# Antibody variants against a nuclear transport factor 2 family protein

The antibody Fv covered a surface of β-strands, loops and a neighbouring helix on a nuclear transport factor 2 family protein from Alphaproteobacteria. All structures, and each change's effect on binding, were computed rather than measured.

Target: MTGAPDEVAVRSLMKRYFDGLYHSDSTVLRSVFHDDLTYVNGTIGTYEHMGLEAYMTRIDARTPPATRGDPREEVIERVVFKGDQIGLVEARMTMMGRNYQDLLTLINTEDGWRVLTKVFSIVERKE

Starting design: VH: EVQLVQSGAEVKKPGSSVKVSCKASGGSINLLELSWVRQAPGQGLEWMGGIDLIFDITNYAQKFQGRVTITADESTSTAYMELSSLRSEDTAVYYCARVKVYRNNPYVASWGQGTLVTVSS VL: NFMLTQPHSVSESPGKTVTISCTRSSGSIGSNYVYWYQQRPGSAPTTVIYRNDKRSSGVPDRFSGSIDSSSNSASLTISGLKTEDEADYYCQSYDSSLKALVFGGGTKLTVL

The two are predicted to dock like this:
Amino acid sequence: MTGAPDEVAVRSLMKRYFDGLYHSDSTVLRSVFHDDLTYVNGTIGTYEHMGLEAYMTRIDARTPPATRGDPREEVIERVVFKGDQIGLVEARMTMMGRNYQDLLTLINTEDGWRVLTKVFSIVERKE
Amino acid sequence: EVQLVQSGAEVKKPGSSVKVSCKASGGSINLLELSWVRQAPGQGLEWMGGIDLIFDITNYAQKFQGRVTITADESTSTAYMELSSLRSEDTAVYYCARVKVYRNNPYVASWGQGTLVTVSS
Amino acid sequence: NFMLTQPHSVSESPGKTVTISCTRSSGSIGSNYVYWYQQRPGSAPTTVIYRNDKRSSGVPDRFSGSIDSSSNSASLTISGLKTEDEADYYCQSYDSSLKALVFGGGTKLTVL
Repeated sequence: MTGAPDEVAVRSLMKRYFDGLYHSDSTVLRSVFHDDLTYVNGTIGTYEHMGLEAYMTRIDARTPPATRGDPREEVIERVVFKGDQIGLVEARMTMMGRNYQDLLTLINTEDGWRVLTKVFSIVERKE
Repeated sequence: EVQLVQSGAEVKKPGSSVKVSCKASGGSINLLELSWVRQAPGQGLEWMGGIDLIFDITNYAQKFQGRVTITADESTSTAYMELSSLRSEDTAVYYCARVKVYRNNPYVASWGQGTLVTVSS
Repeated sequence: NFMLTQPHSVSESPGKTVTISCTRSSGSIGSNYVYWYQQRPGSAPTTVIYRNDKRSSGVPDRFSGSIDSSSNSASLTISGLKTEDEADYYCQSYDSSLKALVFGGGTKLTVL
């Protein structure tokens, strides 16, 4: 059974996740992701599968959305705990003119909660 | 599946530039990673660079740095490779190639038909 | 950064077996997946082997790929050679430090 401190911690983790992505800040994102991160872009026709270092290299190489003033919208749709050691976040965000649907698995480490897997797809915005 | 259709053959003079187009159909280009690979007559495949439209990153092989520009136009679903300061050794077939990533390893999933660029003096 | 070295040409009779090598100059061949492309004259390359040893759809089971860590190489093996196998063959890997696709120099297969 999880309590309010765990939900607060996970919502704080998600704030760092969204901010790290928007500012392309790999230092912040390394505090969000587990060292064994599995990143999967599951968008049909696009498929990408990589670990933390390959992902952070790409984050460092891109122009941050923040410097372009890209519109952003971020929604935590659901936070699910399975006991006090693992969890799941369902989220959406708008960034770089795209709409992302995220499924994030979480693990609670001695240094706090971390995202262990990120599986996402990019969807077209409804007109 | 996404198909890549390239612009037609070109004949260019030394010192000029060429811009080859690669139109994606059956999917949106803004969800793709594309590479440009050339092949001189009788020679092997040479990676020139690529564009990752998911992360909005462009990367170039050191040999072509400063002469190649890779861009994309999402509204027409078309990528472009421009090579400047052409020389006779730039005569080649230029391919655009769709790239996917498996366990940190990019690879070519499919190829465009190729565009012959001839540079003659 | 590393290079992939292939023999310039190989030839063999119909029905026989040929092996095309792809040797990595530095770092381990096993650090990155190896892909093999077939290119017939006048055509774009097509994938025949992906992720070291897996055949692409429609590729006959007489094509196989392998990795040999002791020689730091990958191999494309074609058994039961047919004249339709006559083509250029390229191996490809990835250099993560240069963020670059690396192609072997290519091997012309002649079926005599």

Numbering is sequential along each chain. Changes and residues labelled heavy-chain or light-chain belong to the antibody; all other residues are the target's.

## Heavy-chain p.Val101Lys and p.Arg103His, light-chain p.Lys99His

Both original heavy-chain residues hydrogen-bonded to the His49 backbone, the valine also touching Glu48; light-chain Lys99 touched Thr57. With these changes, recognition was predicted to deteriorate sharply. No reliable pose emerged, leaving the cause unresolved.

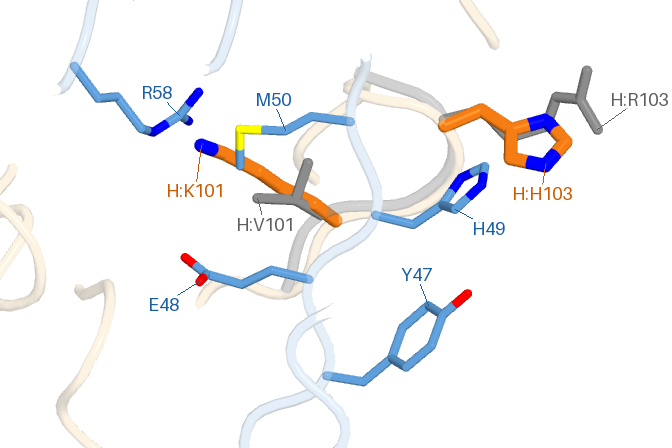
Heavy-chain p.Val101Lys and p.Arg103His overlaid on the earlier pose near Glu48 and His49, with old side chains gray, new ones orange and target residues blue. Here and below, any dashes link polar atoms that lie close in one sampled model; the text goes by what most predictions agree on, which may be fewer bonds.

## Heavy-chain p.Phe55Lys and p.Arg103Gln

The phenylalanine lay against Tyr39, Tyr55 and Arg58, the arginine against His49. The mutant was predicted to engage far less tightly than the starting design. It could not be placed confidently; lysine plausibly suited the aromatic, positively charged patch poorly.

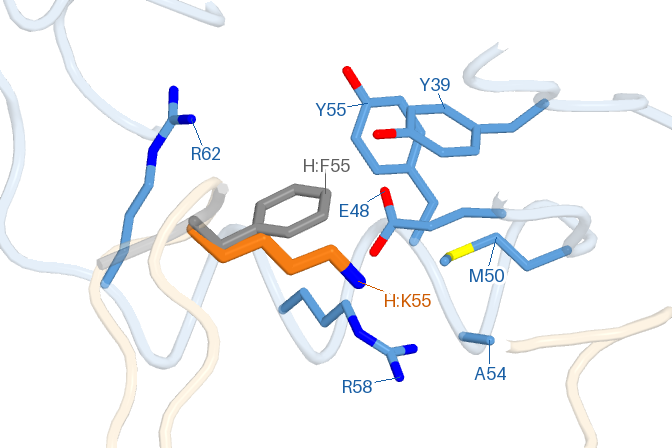
Heavy-chain p.Phe55Lys overlaid on the earlier pose near Tyr39, Tyr55 and Arg58.

## Heavy-chain p.Ile29Thr and p.Val101Ile

Heavy-chain Ile29 lacked stable contacts, while the valine met Glu48 and His49. This mutant performed better in modelling than the starting design and was carried forward. Threonine touched Thr43 and hydrogen-bonded to the Ile44 backbone, and the new isoleucine added backbone pairing with Tyr47. Either could have helped anchor the antibody.

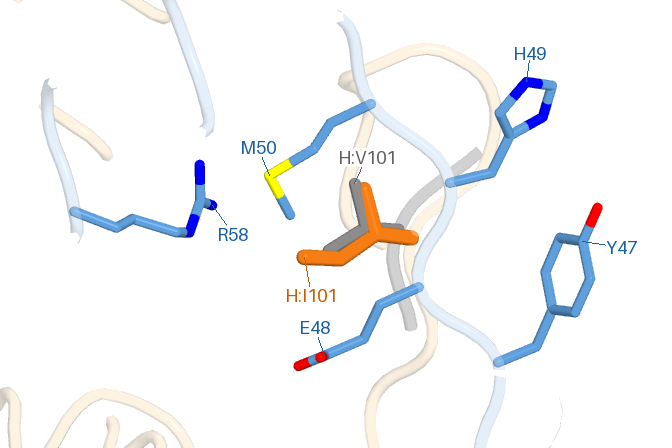
Heavy-chain p.Val101Ile beside Tyr47, Glu48 and His49.

## Heavy-chain p.Ile101Val and p.Tyr107Glu

The isoleucine paired with Tyr47 and His49; the tyrosine had no lasting target partner. Recognition was predicted to continue essentially unaltered, and neither change was kept. Valine preserved the pairing and glutamate stayed unengaged, suggesting that the preceding gain owed more to the threonine.

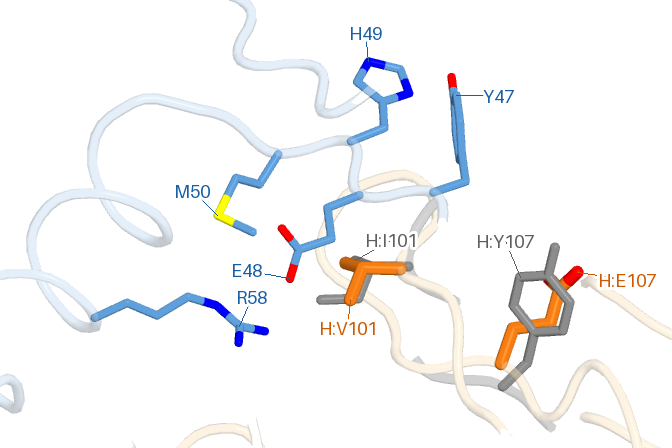
Heavy-chain p.Ile101Val and p.Tyr107Glu, shown with Tyr47 and His49.

## Heavy-chain p.Glu33Ile, p.Val99Ile and p.Ile101Val

Heavy-chain Glu33 sat near the likewise negative Glu48, heavy-chain Val99 grazed Thr46, and heavy-chain Ile101 paired with the target strand. The mutant was predicted to engage more tightly than the best design so far, and replaced it. Heavy-chain Ile33 rested against Thr46 and Glu48, heavy-chain Ile99 made no persistent contact, and strand pairing survived. Exchanging charge repulsion for packing was the likeliest benefit, although that change was not isolated.

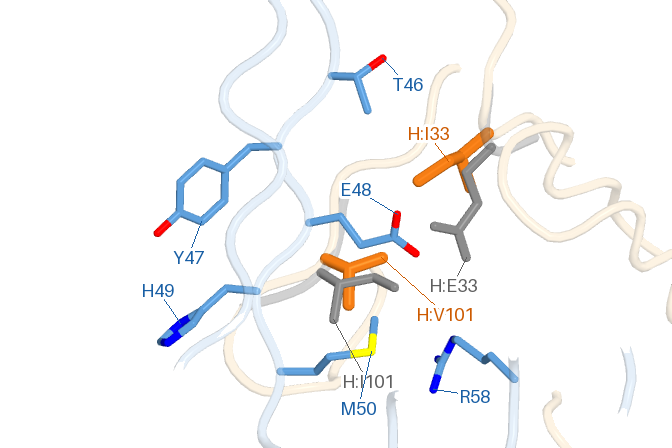
Heavy-chain p.Ile101Val and p.Glu33Ile beside Thr46, Glu48 and His49.

## Heavy-chain p.Leu32His and p.Lys100Phe

Both old residues touched Thr46, and the lysine also reached Tyr47. The mutant outperformed the best design so far in modelling, and both changes were retained. Histidine hydrogen-bonded to Asn41 and contacted Thr43, Thr46 and Ile122, while phenylalanine covered Gly45, Thr46 and Tyr47. Nearby, heavy-chain Ser28 and heavy-chain Asn30 gained bonds to the Ile44 backbone. The rings probably fitted this loop better, with histidine supplying both a flat face and polar nitrogens.

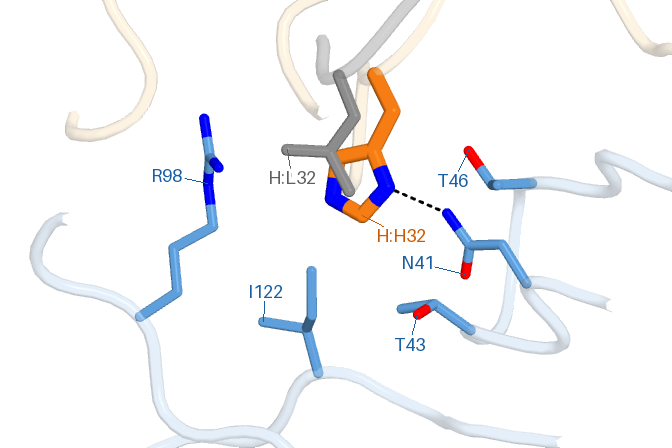
Heavy-chain p.Leu32His among Asn41, Thr43, Thr46 and Ile122.

## Heavy-chain p.Asp52Lys, p.Ile54Glu and p.Val101Phe

The aspartate lay near Glu48, the isoleucine brushed residues including Tyr39 and Ile122, and the valine paired with the strand. Predicted recognition deteriorated greatly. No dependable pose resulted; buried charge or crowding by phenylalanine may have contributed.

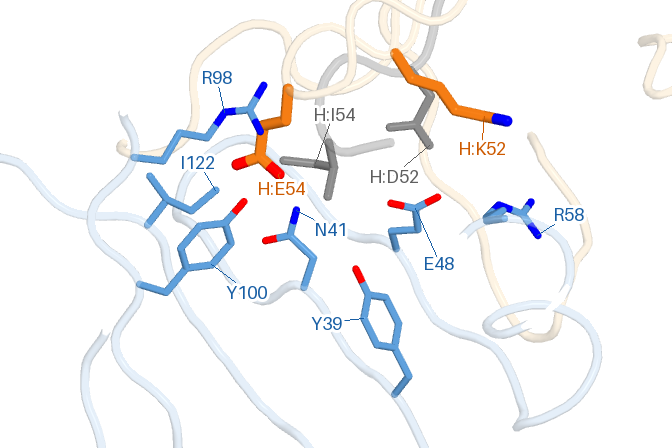
Heavy-chain p.Ile54Glu and p.Asp52Lys overlaid on the earlier pose near Tyr39, Glu48 and Arg58.

## Heavy-chain p.Phe55Gln and p.Arg98Asn

The phenylalanine contacted Tyr39, Tyr55 and Arg58; heavy-chain Arg98 bonded to the Gly45 backbone. The mutant was expected to bind far less tightly than the best design so far. Asparagine kept that bond, but glutamine met Arg58 and Arg62 without touching the tyrosines, pointing to lost aromatic packing.

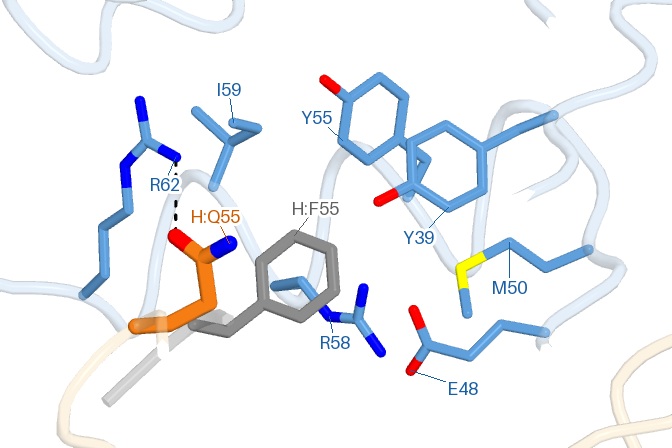
Heavy-chain p.Phe55Gln with Tyr39, Tyr55, Arg58 and Arg62.

## Heavy-chain p.Ser28Arg and p.Phe100Arg

The serine bonded to the Ile44 backbone, and the phenylalanine spanned Gly45 to Tyr47. This mutant performed worse computationally than the best design so far. Heavy-chain Arg28 touched Ile44 without bonding, heavy-chain Arg100 reached only Tyr47, and heavy-chain His32 released Asn41, suggesting a looser hold on the loop.

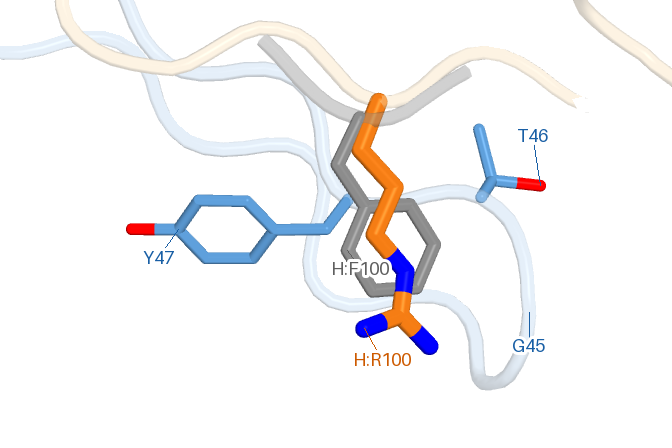
Heavy-chain p.Phe100Arg beside Gly45, Thr46 and Tyr47.

## Heavy-chain p.His32Thr and p.Val101Ser

The histidine engaged Asn41, Thr43, Thr46 and Ile122, while the valine lay along the strand. With both replaced, recognition was predicted to decline. Serine preserved the strand contacts, but threonine touched and bonded to Thr46 alone, so its shorter reach was a plausible cause.

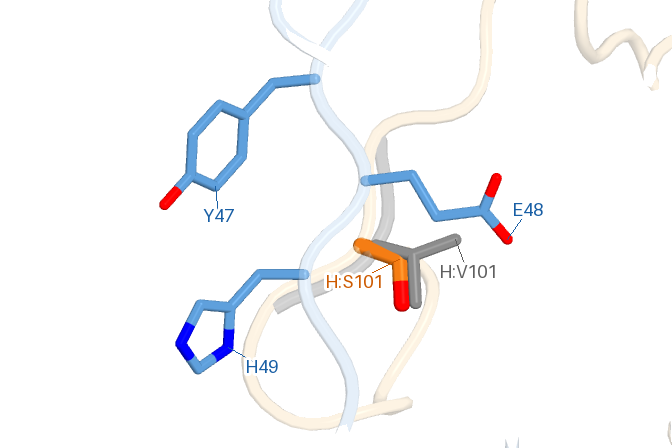
Heavy-chain p.Val101Ser beside Tyr47, Glu48 and His49.

## Heavy-chain p.Phe55Asn and p.Arg98His

The phenylalanine occupied the tyrosine patch, and the arginine bonded to Gly45. Predicted binding was much weaker than for the best design so far. The pose was uncertain, but a small amide seemed unlikely to replace the ring's packing.

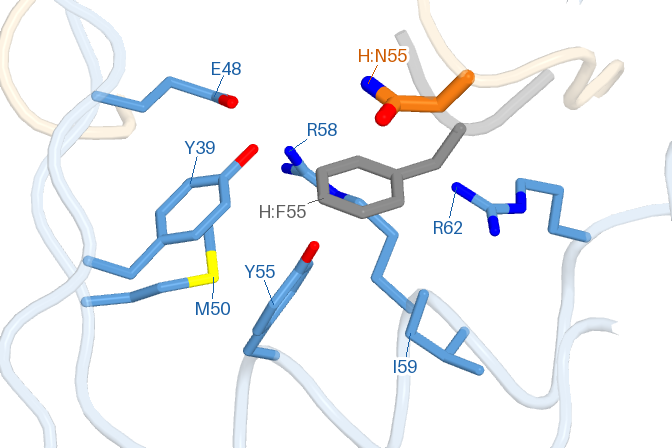
Heavy-chain p.Phe55Asn with Tyr39, Tyr55 and Arg58.

## Heavy-chain p.Asp52Gly and p.Asn104Asp

The original aspartate neighboured Glu48; the asparagine touched Ala54 and bonded to His49 and Arg58. The mutant fared worse in modelling than the best design so far. Glycine made no stable contact, and the new aspartate kept His49 but exchanged Ala54 and Arg58 for Met50 and Gly51. Lost helix contacts or added flexibility may have outweighed any relief of repulsion.

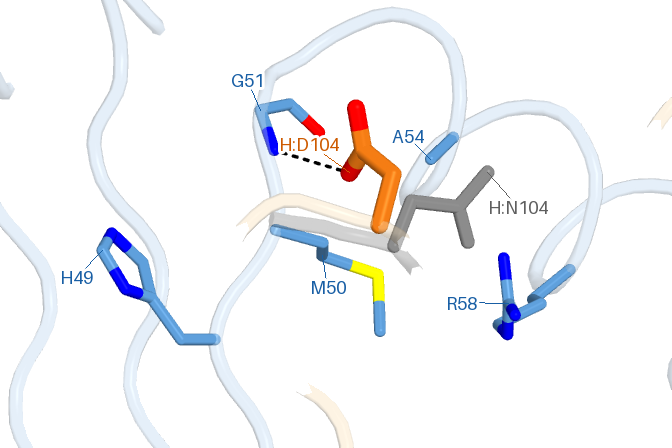
Heavy-chain p.Asn104Asp with Met50, Gly51, Ala54 and Arg58.

## Heavy-chain p.Asn30Trp, p.Asp52His and p.Tyr102Gln

The asparagine engaged Thr43 and Ile44, the aspartate lay near Glu48, and the tyrosine touched His49. Recognition was predicted to worsen severely. Histidine bonded to Glu48, but tryptophan found no steady partner and glutamine only skimmed Tyr47. The antibody shifted and lost bonds to Asn41 and Ile44, perhaps because tryptophan was too bulky.

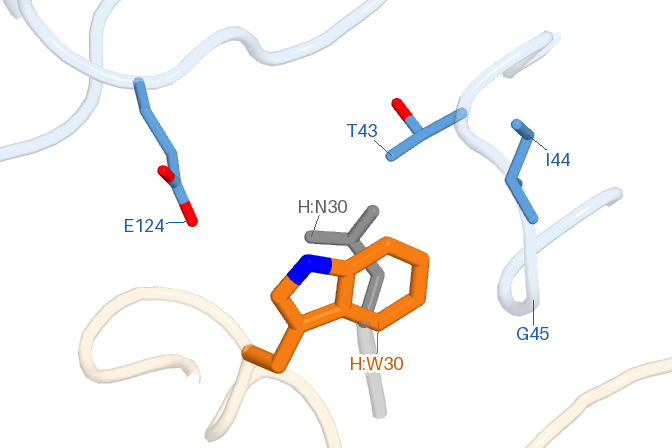
Heavy-chain p.Asn30Trp with Thr43, Ile44 and Gly45.

## Heavy-chain p.Ser28Thr, p.Phe55Tyr and p.Arg98Lys

The old residues contacted Ile44, the tyrosine patch and Gly45, respectively. The mutant was predicted to engage far less tightly than the best design so far. Lysine retained the Gly45 bond, but threonine lost Ile44, and the new tyrosine lay against Arg58, Ile59 and Arg62. Even an added hydroxyl may have displaced the ring from the target's tyrosines.

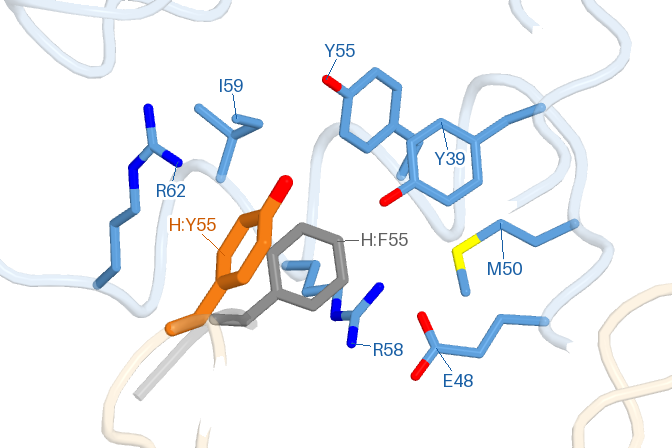
Heavy-chain p.Phe55Tyr with target Tyr39, Tyr55, Ile59 and Arg62.

## Heavy-chain p.Phe55Asn and p.Phe100Pro

One phenylalanine covered the tyrosine patch, the other Gly45 to Tyr47. Computed performance fell far below the best design so far. No trustworthy pose was obtained; losing both rings probably removed packing, and proline may have distorted the adjacent strand pairing.

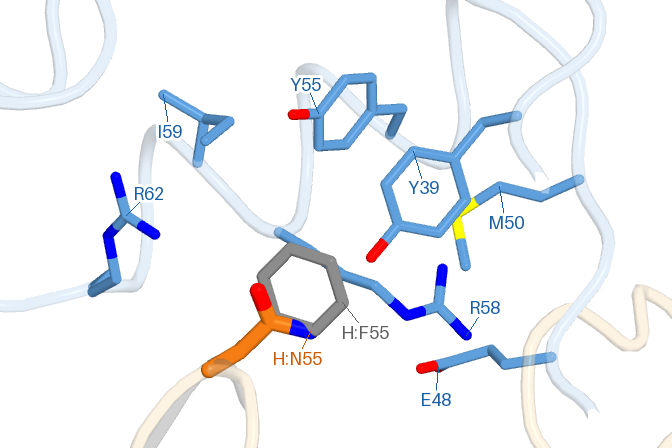
Heavy-chain p.Phe55Asn overlaid on the earlier pose near Tyr39, Tyr55 and Arg58.

## Heavy-chain p.Asn30Leu and p.His32Pro

The asparagine bonded to Ile44 and the histidine to Asn41, both also touching Thr43. With these changes, recognition was expected to deteriorate. Leucine touched only Ile122 and proline only Thr46. Neither side chain can hydrogen-bond, which likely mattered here.

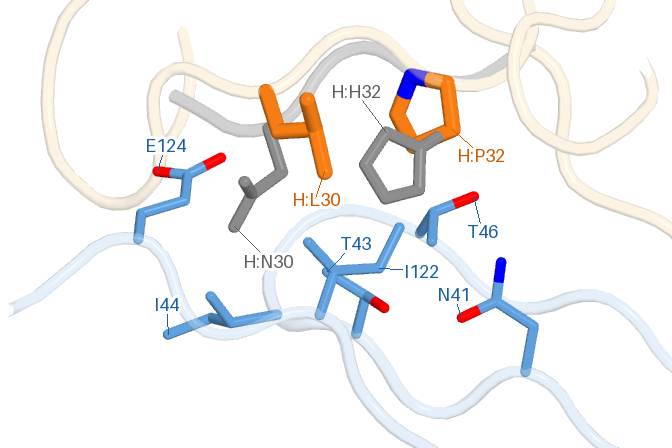
Heavy-chain p.Asn30Leu and p.His32Pro with Asn41, Ile44, Thr46 and Ile122.

## Heavy-chain p.Phe55Asp and p.Arg103Gln

The phenylalanine met Tyr39, Tyr55 and Arg58; the arginine paired with His49. The mutant was predicted to bind much less tightly than the best design so far. Glutamine kept the pairing, and aspartate formed salt bridges with Arg58 and Arg62. These apparently could not offset lost contacts with the tyrosines, Asn41 and Ile44.

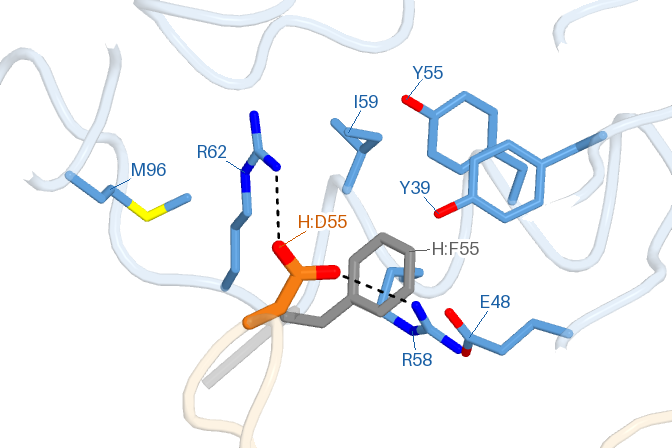
Heavy-chain p.Phe55Asp with Tyr39, Tyr55, Arg58 and Arg62.

## What the predictions favored

The best design overall carried heavy-chain p.Ile29Thr, p.Leu32His, p.Glu33Ile, p.Val99Ile and p.Lys100Phe. It was predicted to perform far better than the start, with a confidently modelled interface.

Final design: VH: EVQLVQSGAEVKKPGSSVKVSCKASGGSTNLHILSWVRQAPGQGLEWMGGIDLIFDITNYAQKFQGRVTITADESTSTAYMELSSLRSEDTAVYYCARIFVYRNNPYVASWGQGTLVTVSS VL: NFMLTQPHSVSESPGKTVTISCTRSSGSIGSNYVYWYQQRPGSAPTTVIYRNDKRSSGVPDRFSGSIDSSSNSASLTISGLKTEDEADYYCQSYDSSLKALVFGGGTKLTVL

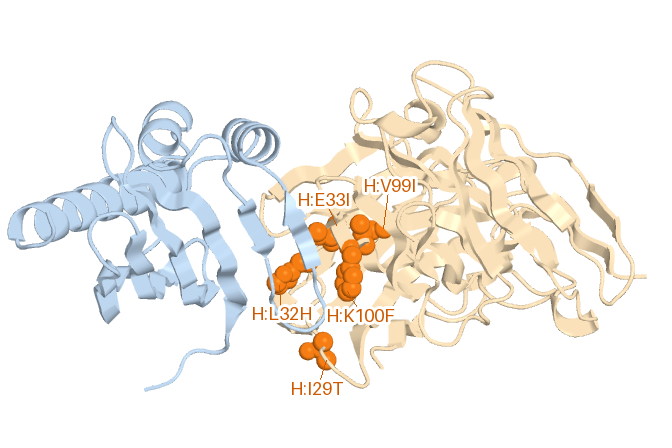
The final complex, with the target pale blue, the antibody pale orange and changed side chains as orange spheres.

Because changes came in groups, individual preferences remained inferences. From Asn41 to Tyr47, the predictions favored small hydrogen-bonding residues at heavy-chain positions 28 and 30, histidine at 32 and phenylalanine at 100. Beside Glu48, they favored a nonpolar residue over an acid at heavy-chain position 33. Heavy-chain positions 101, 103 and 104 held the strand through their backbones, with valine or isoleucine suiting 101 and asparagine at 104 also reaching the helix.

Against target Tyr39, Tyr55 and Arg58, the predictions favored heavy-chain Phe55: every mutant replacing it fared far worse. They argued against polar or charged substitutes there, even those forming salt bridges, and against bulky or nonpolar replacements that sacrificed hydrogen bonds to Asn41 and Ile44.